Target, a 2Fe-2S ferredoxin-type domain protein from the Bacteroidota/Chlorobiota group: MVTLLGLVKEYNTIKINIDGEKIDLKIKKSETILDAALDNDIDLPYSCQSGVCTACMAHLTKGEVDMEISDGLSDEEIEDGYILCCQAQPTTDDVEIEVE
Starting binder, a nanobody: EVQLQASGGGLVQAGGSLRLSCAASGRTDSIYPMAWFRQAPGKEREFVTAINRNGDSPSYTDSVKGRFTISRDNAKNTVYLEMNSLKPEDTAVYYCATTTSPVTVRRSYEKEYNYWGQGTQVTVSS

Predicted structure:
């Protein structure tokens, strides 16, 4: 018996480490990490929400993300794994970030 | 220290299909997105598609959506591009590319990729 394999995967689950506390966050594939966090009452820091400041900066410790705008980060910071949560969209299903 | 080898190009009639392969060698344990770009004669190289390590979120340029499918076999360090319903405007040299960064800024931009294959020619006749 063949089961239906055409399910559309609309959500990933990511892990957020805030001050040592690990939280699972369900996120739509088209959603930024910040938008998903705010929709789920997770208190991530932010200010500009436009990628020009570092208030929403976090460190990617696992997985992959893509950002539309990274003006708040230097090339060196991006190479070291820093992301802006207001711009970052997970591109894998195993994303983990650390927020201080 | 990553080398990419693209293959599978050829001549095909419009409406036909081809499958491209891009095999990676060298230090492949840190390869993150792999992408295909293409360049038609006299045109700038353009983004076609990209796929990240676990294959969950492929992206496609609009002109190939529904016709091209990217997939990835990490055990073989190889990415594939299934091209169906080919059109003469798909004629180009197809290049695969990758980066060792898990963070990209607009992964459709070729500047995000620092390792490139030599390309494989796809020719679609009408």

Proteins with this fold typically hold an iron-sulfur cluster and pass electrons. Residues are numbered sequentially along each chain as shown, not by an antibody scheme. All structures and outcomes here are computed; no experiment has confirmed them.

The site on the target combines two kinds of surface. One is nonpolar, built from Leu60, Met67, Ile78 and Ile83. The other is polar and largely acidic, with Glu64, Asp66, Glu68, Asp93 and Asp94, plus a lone basic residue, Lys29, near Thr91. In the starting model, the binder's CDR3 runs along the target's 65–67 stretch and covers the nonpolar patch, while CDR1 and CDR2 reach Glu64 and the 91–93 loop. Each design below changes the best design so far, which at first is the starting binder.

## Design 1: P33M + T104I

With P33M + T104I applied, binding to the target is predicted to be much reduced, so the starting binder remains the best design so far. Pro33, in CDR1, makes only slight contact with the target's Glu64. Thr104, in CDR3, hydrogen-bonds to Asp66 and pairs backbone to backbone with Val65 and Met67. Ile104 has no polar group to replace the threonine hydroxyl, which may cost the Asp66 bond. The model gives no reliable placement for either new side chain, and the two effects cannot be separated.

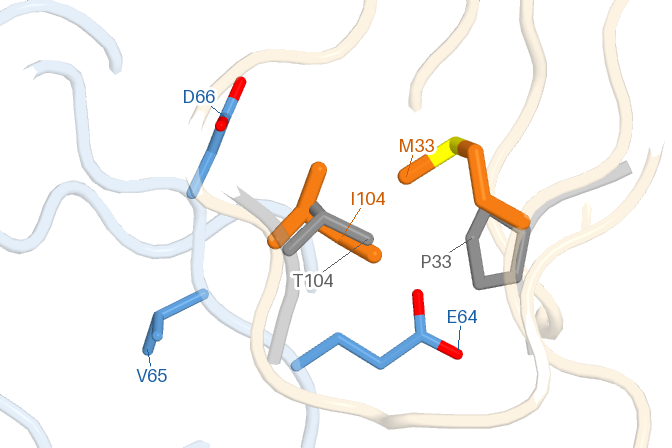
Close-up of P33M + T104I, with the old side chains in gray, the new ones in orange, and the target's Glu64, Val65 and Asp66 in blue. Throughout, dashed lines are the polar contacts of just the one model drawn; the text follows the consensus of the predictions, so the two can differ.

## Design 2: S57R + P102A

Flagging S57R + P102A: probably far looser than the best design so far, which is unchanged. Ser57, in CDR2, rests against the target's Thr91. Pro102, early in CDR3, covers Leu60 and shares a backbone hydrogen bond with Val65. Alanine is smaller than proline, so it probably covers less of Leu60. Where Arg57 would settle is unclear from the model, and its share of the loss is unknown.

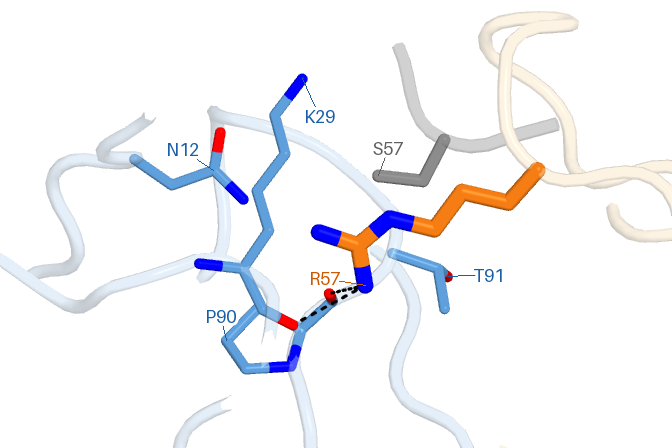
Close-up of S57R, with the target's Asn12, Lys29, Pro90 and Thr91.

## Design 3: Y32R + V105N

For the Y32R + V105N variant, predicted affinity for the target falls relative to the best design so far, and the starting binder stays in place. Tyr32, in CDR1, lies against the target's Glu64; Val105, in CDR3, sits on Met67 and Ser70. Asparagine is polar and probably a poorer partner for the Met67 side chain. Arginine could in principle attract Glu64, but the variant's interface is too uncertain to show whether it does.

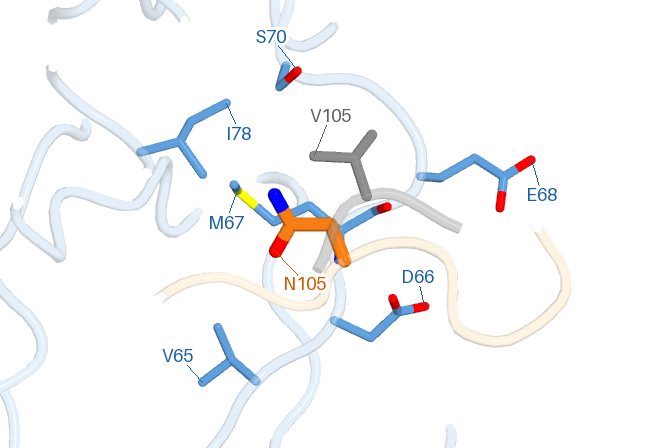
Close-up of V105N, laid onto the earlier design's pose, with the target's Val65, Asp66, Met67, Glu68, Ser70 and Ile78.

## Design 4: S57R + T104V

What S57R + T104V does to binding, according to the prediction, is weaken it, and neither mutation is kept. Ser57 touches the target's Thr91, as before. Thr104 again offers its bond to Asp66 and its backbone pairing with Val65 and Met67. Valine is close to threonine in size but lacks the hydroxyl, so the Asp66 bond is the likely casualty. Arg57 appears here with a second partner and again has no dependable position.

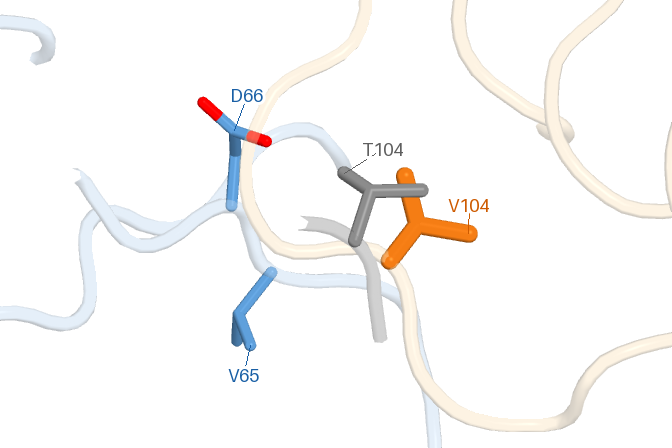
Close-up of T104V, laid onto the earlier design's pose, with the target's Val65 and Asp66.

## Design 5: Y32N + R106N

Record for Y32N + R106N: it is predicted to underperform the best design so far, still the starting binder. Tyr32 covers the target's Glu64. Arg106, in CDR3, does much more: it forms a salt bridge with Glu68, hydrogen-bonds to that residue's backbone, and uses its own backbone to bond with Asp66 and Met67. Asparagine carries no charge, so the salt bridge cannot survive, which probably matters. Losing the Tyr32 ring may add to the damage.

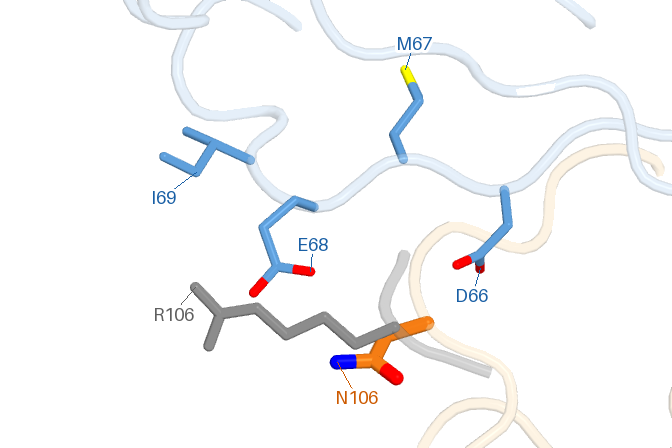
Close-up of R106N, laid onto the earlier design's pose, with the target's Asp66, Met67, Glu68 and Ile69.

## Design 6: P102V + V103Y

The grip of the P102V + V103Y variant on the target is predicted to loosen, and the best design so far does not change. Both positions are in CDR3. Pro102 meets the target's Leu60 and bonds through its backbone to Val65. Val103 is surrounded by Leu60, Val65, Ile78, Gly81 and Ile83. Tyrosine is much larger than valine and may not fit in so enclosed a place. The model does not settle where either new side chain goes.

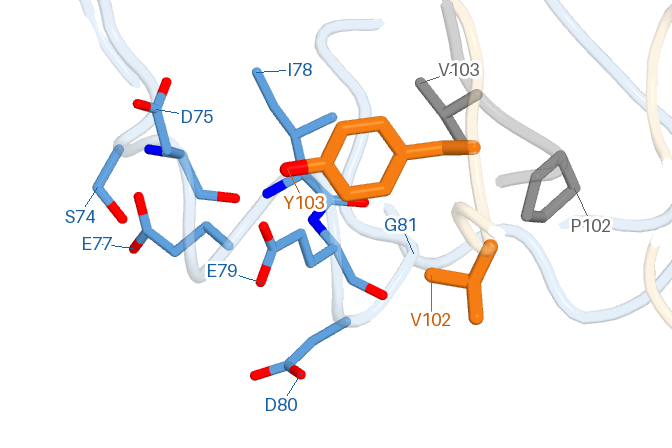
Close-up of P102V + V103Y, laid onto the earlier design's pose, with the target's Ser74, Asp75, Glu77, Ile78, Glu79, Asp80 and Gly81.

## Design 7: N54L + Y109L

With N54L + Y109L applied, binding is presumably reduced, and the starting binder is kept. Asn54, in CDR2, touches the target's Thr92 and hydrogen-bonds to Asp93. Leucine is nonpolar and cannot make that bond, so it is probably a poor match for this acidic loop. Tyr109, in CDR3, has no steady contact with the target at this stage, so the contacts do not say what Y109L contributes.

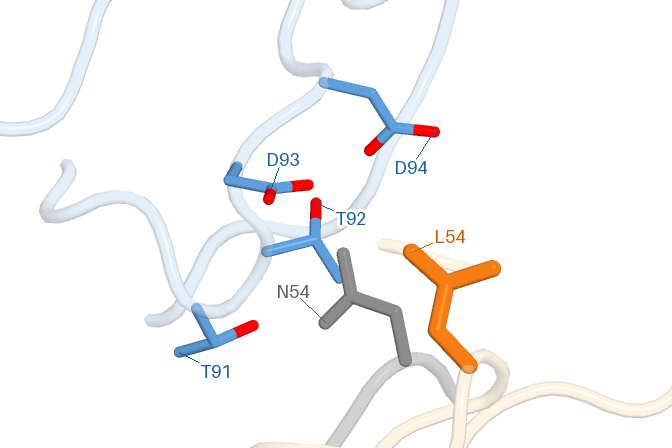
Close-up of N54L, with the target's Thr91, Thr92, Asp93 and Asp94.

## Design 8: N54D + S57R

Flagging N54D + S57R: probably tighter than the best design so far, whose place it takes. Asp54 still touches the target's Thr92 but gives up the bond to Asp93. Arg57 now has a clear position: it forms a salt bridge with Asp93, hydrogen-bonds to the backbone of Pro90, and lies against Thr91 and Lys29, although its charge repels that lysine. Nearby, Arg53 gains a salt bridge with Asp94, while Asn52 drops Glu64 and bonds to the Thr91 backbone instead.

The added positive charge beside acidic residues probably helps. S57R also appears in designs 2 and 4, both predicted weaker, so its value seems to depend on what accompanies it.

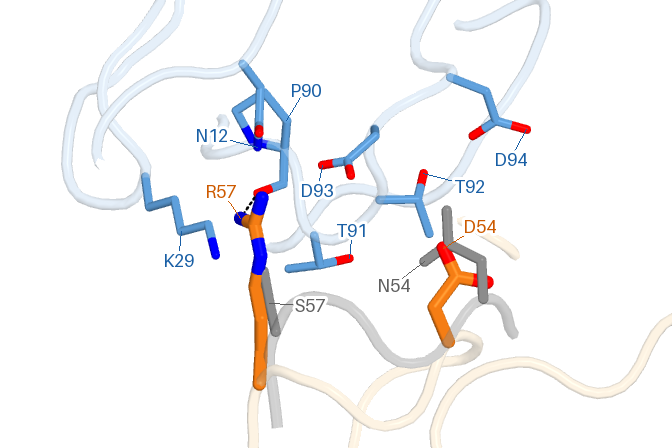
Close-up of N54D + S57R, with the target's Asn12, Lys29, Pro90, Thr91, Thr92, Asp93 and Asp94.

## Design 9: T104N + R106Y

For the T104N + R106Y variant, predicted affinity falls far below that of the best design so far, and design 8 stands. Thr104 and Arg106 hold the same CDR3 contacts as in the starting binder, including the arginine's salt bridge with the target's Glu68. Tyrosine has no positive charge to keep that bridge, a likely part of the loss. Asn104 is polar, yet the model shows no trustworthy contact for it.

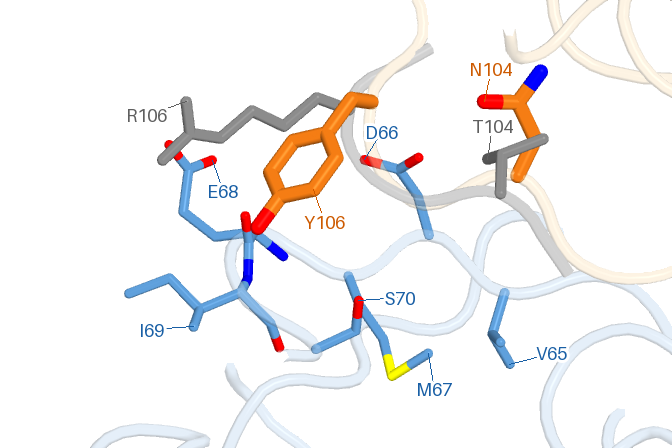
Close-up of T104N + R106Y, laid onto the earlier design's pose, with the target's Val65, Asp66, Met67, Glu68, Ile69 and Ser70.

## Design 10: V105Q + R107Y

What V105Q + R107Y does to binding, by prediction, is strengthen it greatly, and this becomes the best design so far. The binder shifts on the target. Gln105 leaves Met67 and Ser70, lies against Gly81 and Ile83, and hydrogen-bonds to the backbone of Ile78. Arg107 had touched Asp66 and bonded to it through its backbone. Tyr107 keeps both contacts, adds hydrogen bonds to Glu64 and Thr91, and packs against Thr91.

Tyrosine can offer both a ring and a hydroxyl, which probably suits this mixed surface. The two mutations and the shift come together, so none can be credited alone.

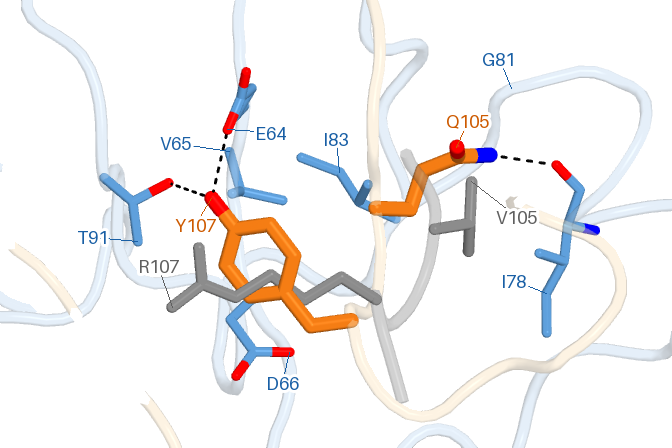
Close-up of V105Q + R107Y, with the old binder laid onto the new pose and the target's Glu64, Val65, Asp66, Ile78, Gly81, Ile83 and Thr91.

## Design 11: Y32H + N52R

Record for Y32H + N52R: it is predicted to underperform the best design so far by a wide margin, so design 10 remains. After the shift, Tyr32 has little contact with the target's Glu64. Asn52, in CDR2, uses its side chain to hydrogen-bond to the Thr91 backbone. Arginine is considerably longer and may not fit where asparagine does. No firm contacts emerge for either replacement.

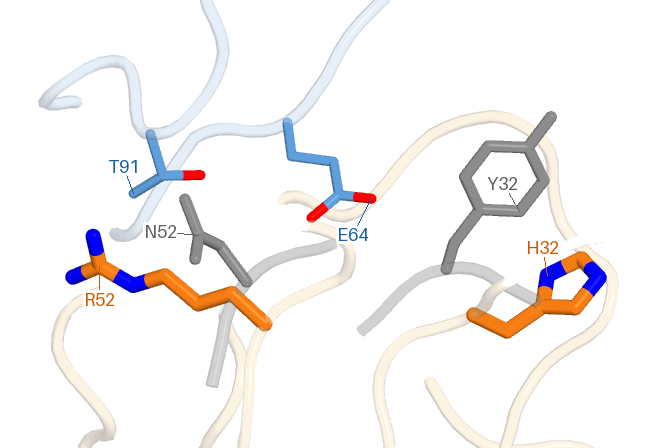
Close-up of Y32H + N52R, with the target's Glu64 and Thr91.

## Design 12: Q105Y + K111G

The grip of the Q105Y + K111G variant is predicted to loosen severely, and neither mutation is carried forward. Gln105 touches the target's Gly81 and Ile83 and bonds to the Ile78 backbone. Lys111, late in CDR3, forms a salt bridge with Glu79, which glycine, having no side chain, cannot make. Tyr105 is also bulkier than glutamine and may be too large for its place. The pair does not show which change costs more.

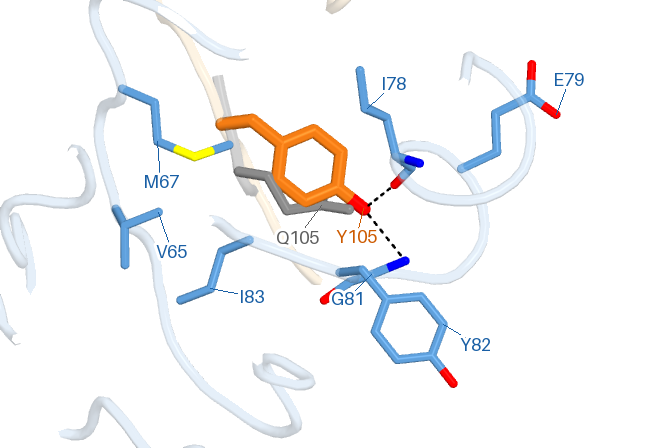
Close-up of Q105Y, with the target's Val65, Met67, Ile78, Glu79, Gly81, Tyr82 and Ile83.

## Design 13: P33V + R57T

With P33V + R57T applied, binding is presumably much reduced, and design 10 is still the one to build on. Pro33 now lies against the target's Glu64. Arg57 hydrogen-bonds to the backbones of Lys29 and Pro90 and rests on Thr91. Threonine is much shorter than arginine and probably cannot reach all of these. The contribution of Val33 remains unclear.

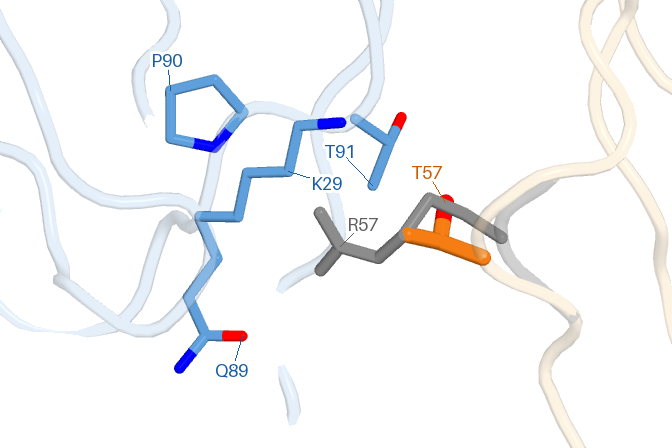
Close-up of R57T, laid onto the earlier design's pose, with the target's Lys29, Gln89, Pro90 and Thr91.

## Design 14: R53W + S59Y

Flagging R53W + S59Y: probably far looser than the best design so far, which keeps its place. Arg53, in CDR2, forms a salt bridge with the target's Asp94, lies against Glu64 and Thr92, and bonds to Glu64 through its backbone. Tryptophan is uncharged, so the salt bridge goes, a probable cause of the loss. Ser59 has only a faint contact with Asp66, and the effect of Tyr59 cannot be read from the model.

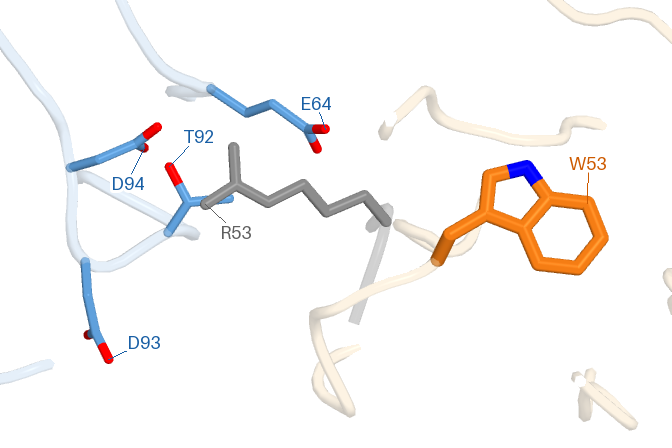
Close-up of R53W, laid onto the earlier design's pose, with the target's Glu64, Thr92, Asp93 and Asp94.

## Design 15: S101N + Q105V

For the S101N + Q105V variant, predicted affinity rises above that of design 10, and it becomes the best design so far. Val105 restores the starting residue, but in the shifted pose it reaches more of the target: Leu60, Met67, Ile78, Gly81 and Ile83, with a backbone pairing to Met67. A nonpolar side chain probably suits this patch better than glutamine. The Lys111 salt bridge with Glu79 disappears, yet the prediction still improves. Residue 101, in CDR3, has no steady contact before or after, so any effect of S101N is unexplained.

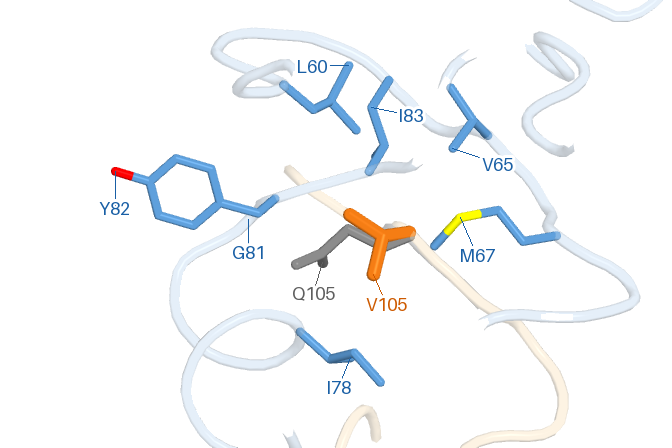
Close-up of Q105V, with the target's Leu60, Val65, Met67, Ile78, Gly81, Tyr82 and Ile83.

## Design 16: V105W + Y109R

What V105W + Y109R does to binding, in the prediction, is weaken it severely, so design 15 stays in place. Val105 fills the nonpolar patch just described, and tryptophan is probably too large for it. Tyr109 now lies against the target's Asp75, Ile78 and Glu79 and hydrogen-bonds to Glu79. Arginine's charge should suit those acidic neighbors, so charge alone does not explain the result.

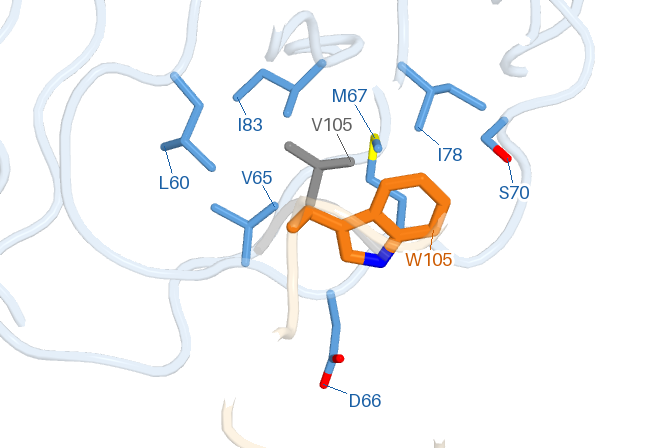
Close-up of V105W, with the target's Leu60, Val65, Asp66, Met67, Ser70, Ile78 and Ile83.

## The best design and what the target wants

Design 15 is the best overall, predicted to bind far more tightly than the starting binder. It differs from it by N54D, S57R, S101N and R107Y.

Final binder: EVQLQASGGGLVQAGGSLRLSCAASGRTDSIYPMAWFRQAPGKEREFVTAINRDGDRPSYTDSVKGRFTISRDNAKNTVYLEMNSLKPEDTAVYYCATTTNPVTVRYSYEKEYNYWGQGTQVTVSS

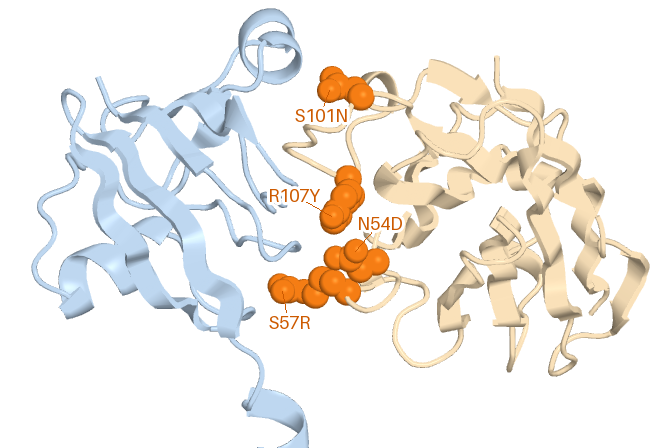
The whole final complex, with the target in pale blue, the binder in pale orange, and the side chains that differ from the start as orange spheres.

The predictions favor a small nonpolar side chain at position 105, set among the target's Leu60, Met67, Ile78 and Ile83. In the final pose valine scores above glutamine, while tyrosine and tryptophan both appear in much weaker designs. Val103, on Leu60 and Lys62, is also best left alone on present evidence.

Around the acidic residues, the predictions favor arginine at 53, facing Asp94, and at 106, which in the final model bonds to Ser70 and to the backbones of Met67 and Glu68. Arg57 looks useful alongside Asp54, but not in every combination. Tyrosine seems well suited to 107, where it meets Glu64, Asp66 and Thr91, and to 109, beside Asp75 and Glu79.

The predictions advise against replacing Thr104, since isoleucine, valine and asparagine all appear in weaker designs, and against a longer side chain in place of Asn52. Every design changes two positions at once, so each of these preferences is a lead to test singly, not a settled rule.